Target, an SRPBCC domain-containing protein from Bacteroidota: MFQIFHDVDIKASASDIYKMITTEEGLNIWWTTKSSGTPQINQQYNFYFTDDYDWYARVIDCETDKFINFKLEKADKDWISTSLKFEIIPKDTTTNMLRFEHIGWKQANDHFRRTNFCWGQYLAIMKKWLEK

Starting antibody Fv (numbered sequentially along each chain, with H: marking heavy-chain residues, L: light-chain residues and no prefix the target's): VH: EVQLQESGPSLVKPSQTLSLTCSVTGDSIKNFAWSWIRKFPGNKLEYMGYIQDERVIYYHPSLKSRISITRDTSKNQYYLQLNSVTTEDTATYYCARLLPDYWGQGTSVTVSS VL: DIVLTQSPATLSVTPGDSVSLSCRASQSVSLLLHWYQQKSHESPRLLIKYRRQLASGIPSRFSGSGSGTDFTLSINSVETEDFGMYFCQQIIVDPFTFGGGTKLEIK

Predicted structure:
Amino acid sequence: MFQIFHDVDIKASASDIYKMITTEEGLNIWWTTKSSGTPQINQQYNFYFTDDYDWYARVIDCETDKFINFKLEKADKDWISTSLKFEIIPKDTTTNMLRFEHIGWKQANDHFRRTNFCWGQYLAIMKKWLEK
Amino acid sequence: EVQLQESGPSLVKPSQTLSLTCSVTGDSIKNFAWSWIRKFPGNKLEYMGYIQDERVIYYHPSLKSRISITRDTSKNQYYLQLNSVTTEDTATYYCARLLPDYWGQGTSVTVSS
Amino acid sequence: DIVLTQSPATLSVTPGDSVSLSCRASQSVSLLLHWYQQKSHESPRLLIKYRRQLASGIPSRFSGSGSGTDFTLSINSVETEDFGMYFCQQIIVDPFTFGGGTKLEIK
Repeated sequence: MFQIFHDVDIKASASDIYKMITTEEGLNIWWTTKSSGTPQINQQYNFYFTDDYDWYARVIDCETDKFINFKLEKADKDWISTSLKFEIIPKDTTTNMLRFEHIGWKQANDHFRRTNFCWGQYLAIMKKWLEK
Repeated sequence: EVQLQESGPSLVKPSQTLSLTCSVTGDSIKNFAWSWIRKFPGNKLEYMGYIQDERVIYYHPSLKSRISITRDTSKNQYYLQLNSVTTEDTATYYCARLLPDYWGQGTSVTVSS
Repeated sequence: DIVLTQSPATLSVTPGDSVSLSCRASQSVSLLLHWYQQKSHESPRLLIKYRRQLASGIPSRFSGSGSGTDFTLSINSVETEDFGMYFCQQIIVDPFTFGGGTKLEIK
């Protein structure tokens, strides 16, 4: 089993980071083209990128301003079996660390390697937006 | 409100192909991924594979050379085909929704000469 | 494949007893573990999803706990309708393997 990990320091409040990960407006800034969902256990999110990449995930655990975990329920072949974990860890009075995990990959194939890089790029977009 | 119903033969001879149908009501099969699971004598459960759509299909590695899972969205059905069966394939076969929250009734299949 | 080991294999109890069933994984499955009940001549039914969330229609006497490699299903005050087989399943990575089961039977 293979996993993707990223730790990103962000000079922003836990609430602002959490909103970027959990709201339609936030997700559409750094990751999705369109989205919907509510950060409550057992609620389903839509992550829309294109008509061919119209994905769904379920909130399997969450706590406001602290973390949210998603289980993919509709996605491509490599993602459908996987889970996303976002955790916000206080670092100091102005900075929180976003700990990201993408777990449940069966293989370290080309898609895994590309996804690992793409996550770094997307999380950097979120960081840059929040720090401006 | 989602219901799944298996249908197919209860007896299959060794070396033949087992073909099963799952009929789904209460939801469109386009909305989820759908799986086949079997229970062997002795209460061992095996996750055989799933289909989301024609581009996203998973097969258990031990079955990969002889299993096929397909669907027909116009009939709201999906199918299991297991080639070259042996007596070790004797089991109760279930259709189920992906991880699964809904299970069919199960259909008992015996492989014997 | 991730191996799930359930214990005990059989548990004989009197209605009203409280019991705990164990599921141990060969490697961490995080919180990604489901529990199923299967009564005689019925198909399995989802009891607990994601280690601790009750499935729809499941009575509150059922609960789940654990994380990583060690998980527990608890039944507070067993009722006569609870006798049957109990299975755990990991859903962290395919193949989504099941445990060998625990039979809960009347003493």

All structures and binding outcomes here are computed predictions, and none has been checked by experiment.

## Round 1: three CDRs

Problem: Tell me if combining H:Lys30Tyr, H:Val56Glu and L:Arg52Asn compromises predicted binding.

Solution: Yes, severely, so the starting sequence remains the working design. Beforehand, H:Lys30 in CDR-H1 grazes Lys74, H:Val56 in CDR-H2 packs against Asp76 and Lys77, and L:Arg52 in CDR-L2 forms a salt bridge with Asp61. The variant cannot be placed reliably on the target. Asparagine gives up the charge pairing, and glutamate brings a negative charge near Asp76. Either could hurt, but the effects cannot be separated.

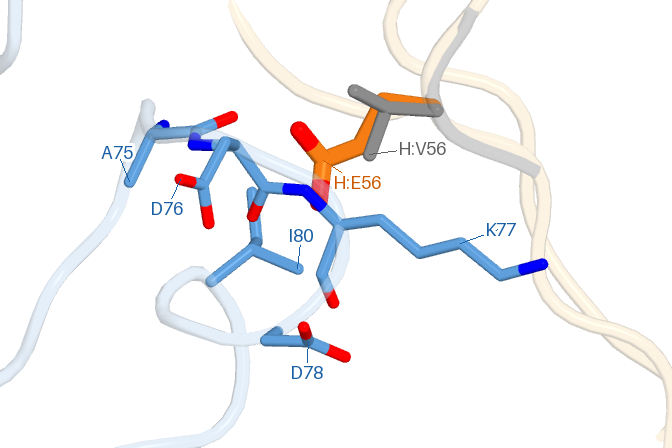
H:Val56Glu overlaid on the earlier pose near Asp76, Lys77 and Ile80, with the old side chain gray, the new one orange and target residues blue. Dashes in these pictures mark polar contacts in a single prediction; the text counts only contacts that most of the models share.

## Round 2: heavy position 30

Problem: We would like to know whether H:Lys30Arg should be considered a predicted downgrade from the working design.

Solution: No, it is essentially a lateral move, and it is not kept. Arginine, like lysine, only brushes Lys74. Exchanging long, positive side chains at the rim of the interface seems to matter little.

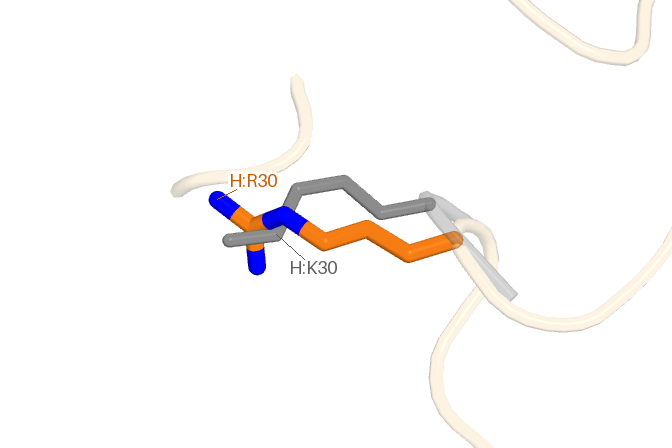
H:Lys30Arg, with no target residue close enough to be drawn.

## Round 3: heavy position 31

Problem: Is H:Asn31Trp predicted to be a gain-of-affinity mutation?

Solution: No, predicted affinity falls sharply, and asparagine stays. This CDR-H1 residue hardly reaches Lys74, yet with tryptophan the complex has no dependable pose. So faint a contact does not explain the loss, though the bulky ring may disturb the loop.

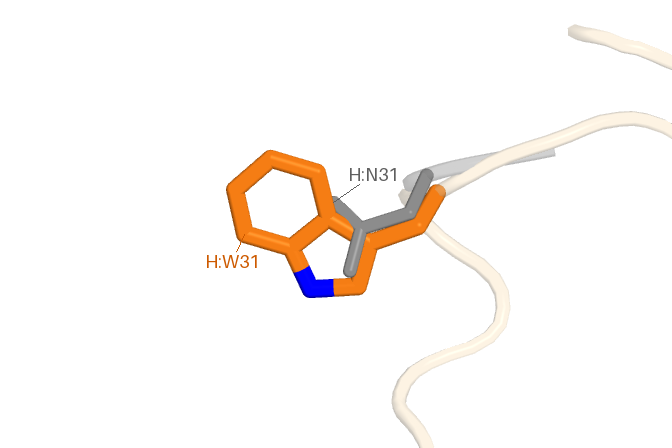
H:Asn31Trp overlaid on the earlier pose, with no target residue close enough to be drawn.

## Round 4: light position 93

Problem: Tell me if L:Val93Ser compromises modelled binding.

Solution: Yes, modelled binding is weaker, and the mutation is dropped. In CDR-L3, valine rests against Met1 and Lys106, both in target loops. With serine the binding pose becomes uncertain. Methionine and the stem of lysine offer greasy surfaces, which a small polar side chain probably covers poorly.

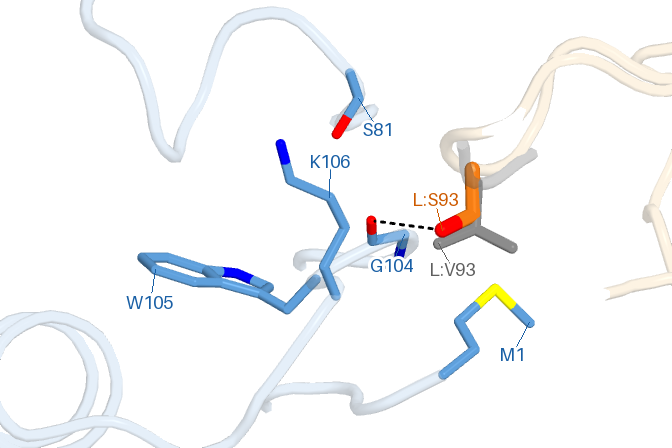
L:Val93Ser near Met1, Gly104 and Lys106.

## Round 5: CDR-H2, CDR-L1 and CDR-L3

Problem: Should the variant carrying H:Tyr58Phe, L:Leu31Arg and L:Ile92Leu count as a predicted downgrade?

Solution: Yes, a large one, and all three are discarded. H:Tyr58 sits at the edge of Lys106, L:Leu31 skims Asp61 and Asn69, and L:Ile92 packs against Met1. No trustworthy pose remains afterward. Arginine near Asp61 looks attractive on paper, and the other mutations look conservative, but any of them could be responsible.

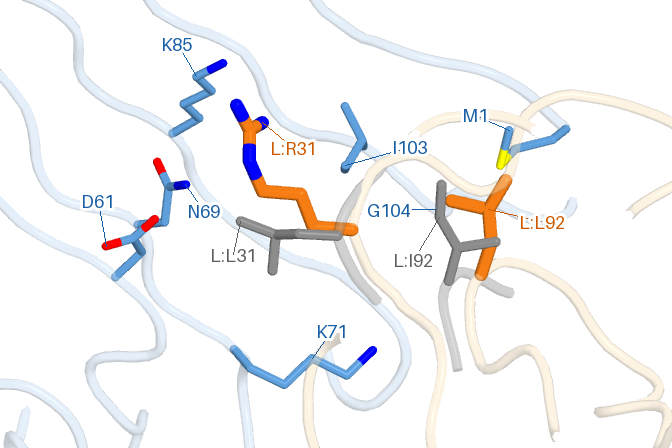
L:Ile92Leu and L:Leu31Arg overlaid on the earlier pose near Met1, Asp61 and Asn69.

## Round 6: CDR-H2 and CDR-L3

Problem: Do H:Tyr50Asn, L:Ile92Thr and L:Val93Pro together raise predicted affinity?

Solution: No, they reduce it greatly, and the working design stands. H:Tyr50 lies against Ile80, while L:Ile92 and L:Val93 cover Met1, the latter also reaching Lys106. The variant finds no convincing placement. Two hydrophobic contacts pass to smaller polar residues while proline constrains the backbone, so there are several plausible causes.

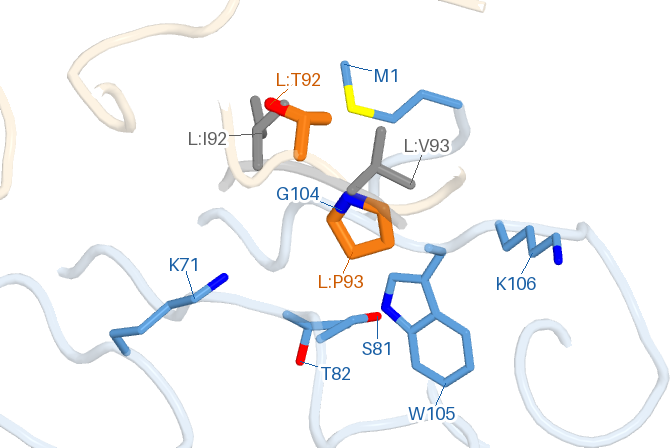
L:Val93Pro and L:Ile92Thr overlaid on the earlier pose near Met1 and Lys106.

## Round 7: light position 50

Problem: Tell me if L:Tyr50Val is expected to compromise binding.

Solution: Yes, heavily, and tyrosine is retained. Its ring extends from CDR-L2 to pack against Ile60 on a target strand. With valine, the model cannot settle on a pose. Valine is hydrophobic, but it may be too short to stand in for the ring.

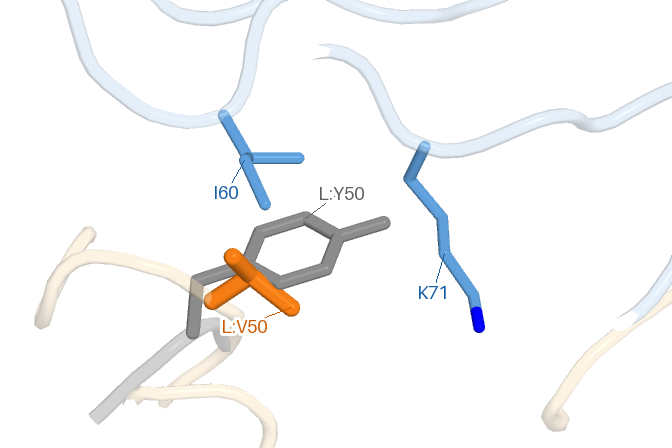
L:Tyr50Val overlaid on the earlier pose near Ile60 and Lys71.

## Round 8: light position 91

Problem: We would like to know whether L:Ile91Pro is a downgrade in predicted binding.

Solution: Yes, a steep downgrade, so it is set aside. This CDR-L3 residue hydrogen-bonds to Lys71 through its backbone, and the proline variant has no reliable pose. Proline restricts backbone angles and lacks an amide hydrogen, so it probably upsets the loop geometry behind that bond.

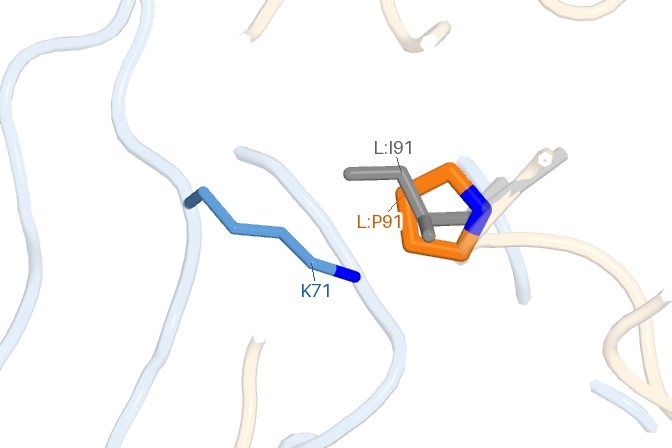
L:Ile91Pro beside Lys71.

## Round 9: light position 50

Problem: Is L:Tyr50Trp a gain-of-affinity mutation in the model?

Solution: No, modelled affinity is about unchanged, and tyrosine stays. Tryptophan keeps the packing on Ile60 and extends it to Arg58 and Lys71, while L:Leu32 also settles against Ile60. However, L:Gln53 loses its hydrogen bond to the Ile60 backbone. The gains and the loss may cancel.

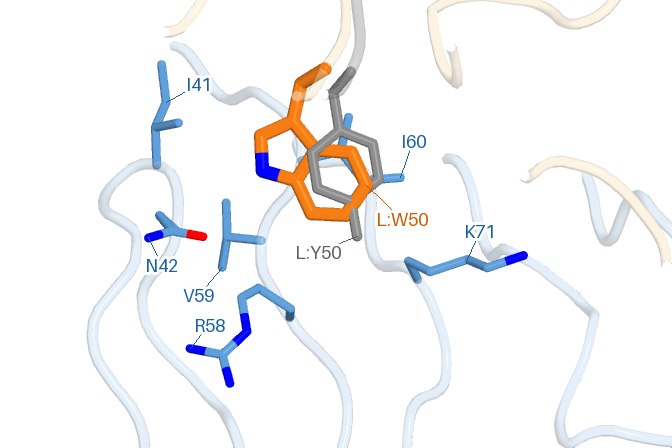
L:Tyr50Trp near Arg58, Ile60 and Lys71.

## Round 10: light position 91

Problem: Tell me if L:Ile91Val compromises predicted binding.

Solution: It doesn't; it strengthens predicted binding, and the variant becomes the working design. Valine preserves the backbone hydrogen bond to Lys71, although H:Leu99 stops packing against that lysine. These contacts do not explain the gain. One possibility is that valine, branched like isoleucine but smaller, holds the loop's shape with less crowding.

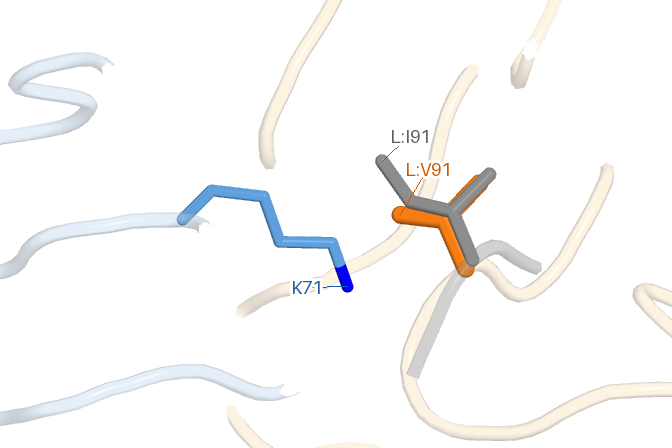
L:Ile91Val beside Lys71.

## Round 11: heavy position 50

Problem: Should H:Tyr50Val be considered a predicted downgrade from the working design?

Solution: Yes, a downgrade, and it is not carried forward. Tyrosine packs against Ile80 in a target loop, whereas valine makes no lasting contact with the target. L:Leu32 gains packing on Ile60, but apparently this is not enough to offset the change.

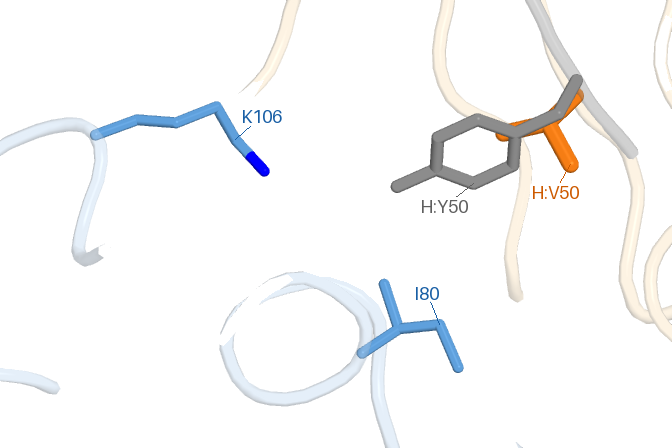
H:Tyr50Val near Ile80 and Lys106.

## Round 12: heavy position 50

Problem: Does H:Tyr50Leu bring a gain in computed affinity?

Solution: No, computed affinity is much the same, and tyrosine remains. Like valine, leucine loses touch with Ile80 while L:Leu32 gains Ile60. Since the outcomes differ, the lost contact alone cannot explain round 11. Leucine's greater bulk may better support the neighboring antibody residues.

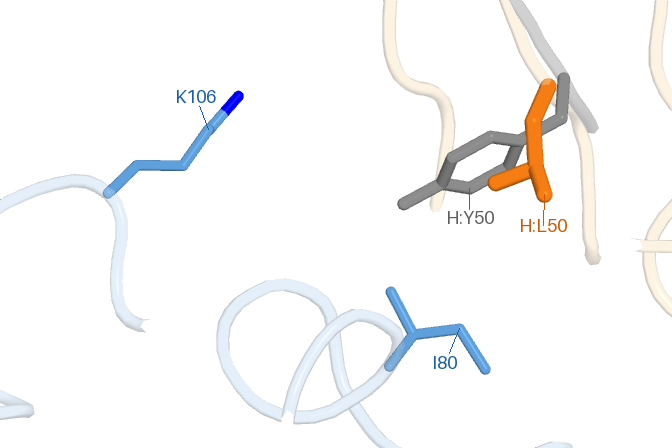
H:Tyr50Leu near Ile80 and Lys106.

## Round 13: light position 31

Problem: Tell me if L:Leu31Gln is expected to compromise binding.

Solution: No, it is expected to strengthen binding, and it joins L:Ile91Val in the working design. Both leucine and glutamine make only glancing contact from CDR-L1 with Ile60, Asp61 and Asn69, but the neighboring L:Ser30 now hydrogen-bonds to Lys85. An amide probably suits this largely polar edge better than a hydrocarbon, and the new bond may contribute.

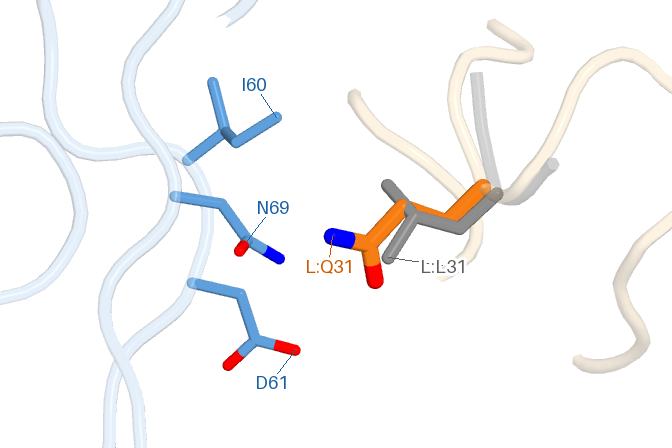
L:Leu31Gln near Ile60, Asp61 and Asn69.

## Round 14: light position 50

Problem: We would like to know, if possible, whether L:Tyr50Phe is a predicted downgrade.

Solution: Yes, a major one, and it is rejected. Tyrosine by now packs against both Ile60 and Lys71, and removing just its hydroxyl leaves the pose unresolved. No hydrogen bond from that hydroxyl to the target is seen, so the contacts offer no clear explanation. Taken with the earlier valine and tryptophan results, this suggests a need for a large ring bearing a polar group.

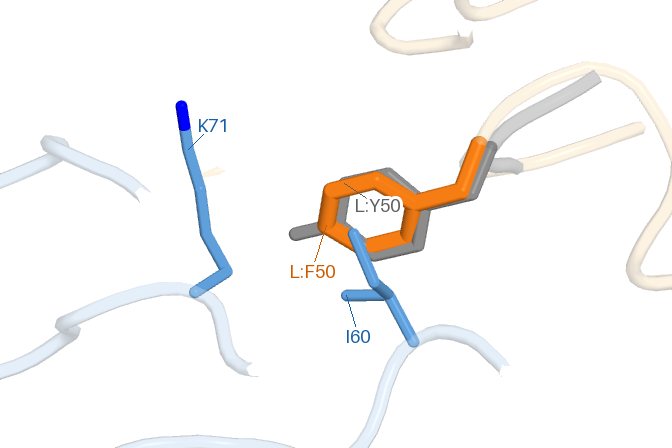
L:Tyr50Phe overlaid on the earlier pose near Ile60 and Lys71.

## Round 15: heavy position 52

Problem: Is H:Gln52Tyr predicted to increase affinity?

Solution: No, predicted affinity drops a long way, and glutamine is kept. From CDR-H2, it packs against Lys74 and hydrogen-bonds to the backbone of Ala75. The tyrosine variant has no credible pose. A rigid ring likely cannot place its hydroxyl where the slender, flexible glutamine places its amide.

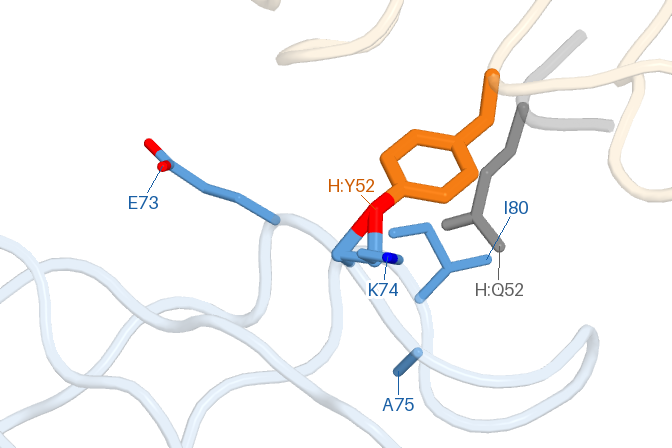
H:Gln52Tyr near Lys74, Ala75 and Ile80.

## Round 16: CDR-H3, CDR-L1 and CDR-L3

Problem: Tell me if H:Pro100Ser, L:Leu32Gln and L:Val93Ile together compromise modelled binding.

Solution: They don't; they strengthen it greatly in the model, and all three enter the working design. L:Leu32 only grazes Ile60, Lys71, Ser83 and Ile103, whereas glutamine packs against Ile60 and Lys71 and hydrogen-bonds to Lys71 and Ser83. L:Ile93 keeps valine's packing on Met1 and Lys106 but loses Gly104. Neither proline nor serine at H:100 holds a steady target contact. Elsewhere, H:Gln52 and H:Leu98 gain packing on Ile80, and the bond from L:Ser30 to Lys85 disappears.

Glutamine's hydrocarbon stem and polar tip seem well matched to this mixed patch of strand residues. Still, no mutation here is tested alone, so the credit belongs to the set.

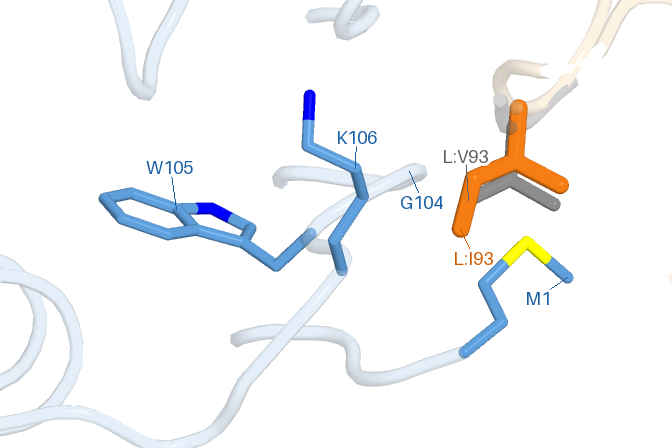
L:Val93Ile near Met1, Gly104 and Lys106.

## Round 17: heavy position 32

Problem: Should H:Phe32Trp be considered a downgrade in predicted binding?

Solution: No, it is roughly level with the working design, and it is not adopted. Phenylalanine in CDR-H1 lightly touches Gln44, Arg58 and Glu73, while tryptophan packs against Gln44. A larger ring appears to fit on this polar margin without adding much.

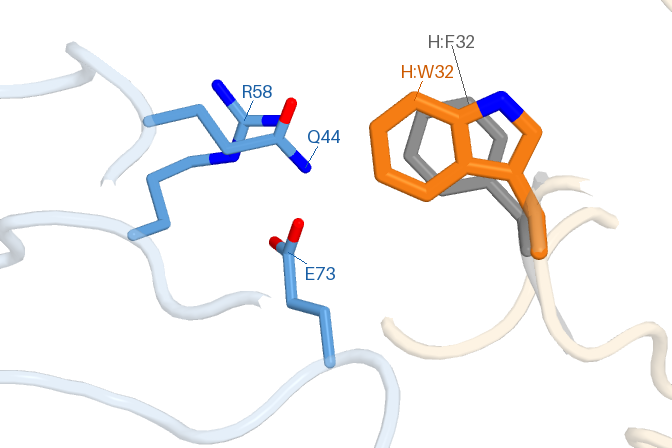
H:Phe32Trp near Gln44, Arg58 and Glu73.

## The final design

The best design overall comes from round 16 and carries H:Pro100Ser, L:Leu31Gln, L:Leu32Gln, L:Ile91Val and L:Val93Ile. It is predicted to bind far better than the start, with a confidently modelled interface.

Final sequence: VH: EVQLQESGPSLVKPSQTLSLTCSVTGDSIKNFAWSWIRKFPGNKLEYMGYIQDERVIYYHPSLKSRISITRDTSKNQYYLQLNSVTTEDTATYYCARLLSDYWGQGTSVTVSS VL: DIVLTQSPATLSVTPGDSVSLSCRASQSVSQQLHWYQQKSHESPRLLIKYRRQLASGIPSRFSGSGSGTDFTLSINSVETEDFGMYFCQQVIIDPFTFGGGTKLEIK

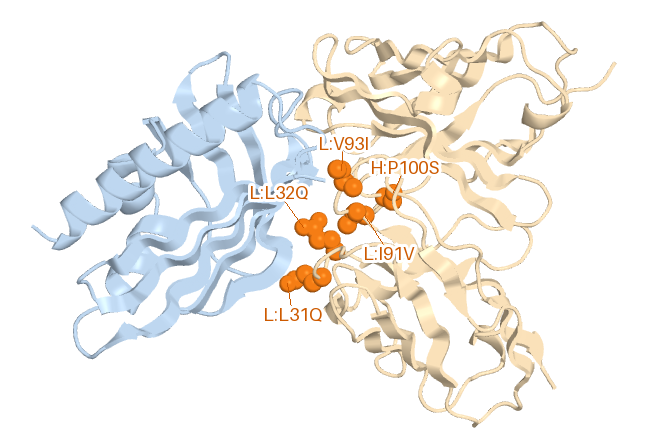
The whole final complex, with the target pale blue, the binder pale orange and side chains that differ from the start as orange spheres.

## What this target wants

On the strands around Ile60 and Lys71, the predictions favor packing combined with polar groups. Tyrosine suits L:50, with tryptophan tolerated, and valine suits L:91, whose backbone bonds to Lys71. In the final model, L:Gln31 bonds to Asp61 and L:Gln32 to Lys71 and Ser83. Around them, L:Arg52 pairs with Asp61, L:Gln53 bonds to the Ile60 backbone and L:Lys49 bonds to Asn42.

On the loops, the predictions favor hydrophobic cover. L:Ile92 and L:Ile93 lie over Met1, and L:Asp94 supplies a countercharge for Lys106. H:Tyr50, H:Val56 and H:Leu98 surround Ile80, although leucine is tolerated at H:50. Beside them, H:Gln52 provides a slim amide for the Ala75 backbone.

The predictions argue against proline at L:91, serine at L:93, valine or phenylalanine at L:50, valine at H:50, tryptophan at H:31 and tyrosine at H:52. Enlarging the rim residues with H:Lys30Arg or H:Phe32Trp brings no predicted benefit.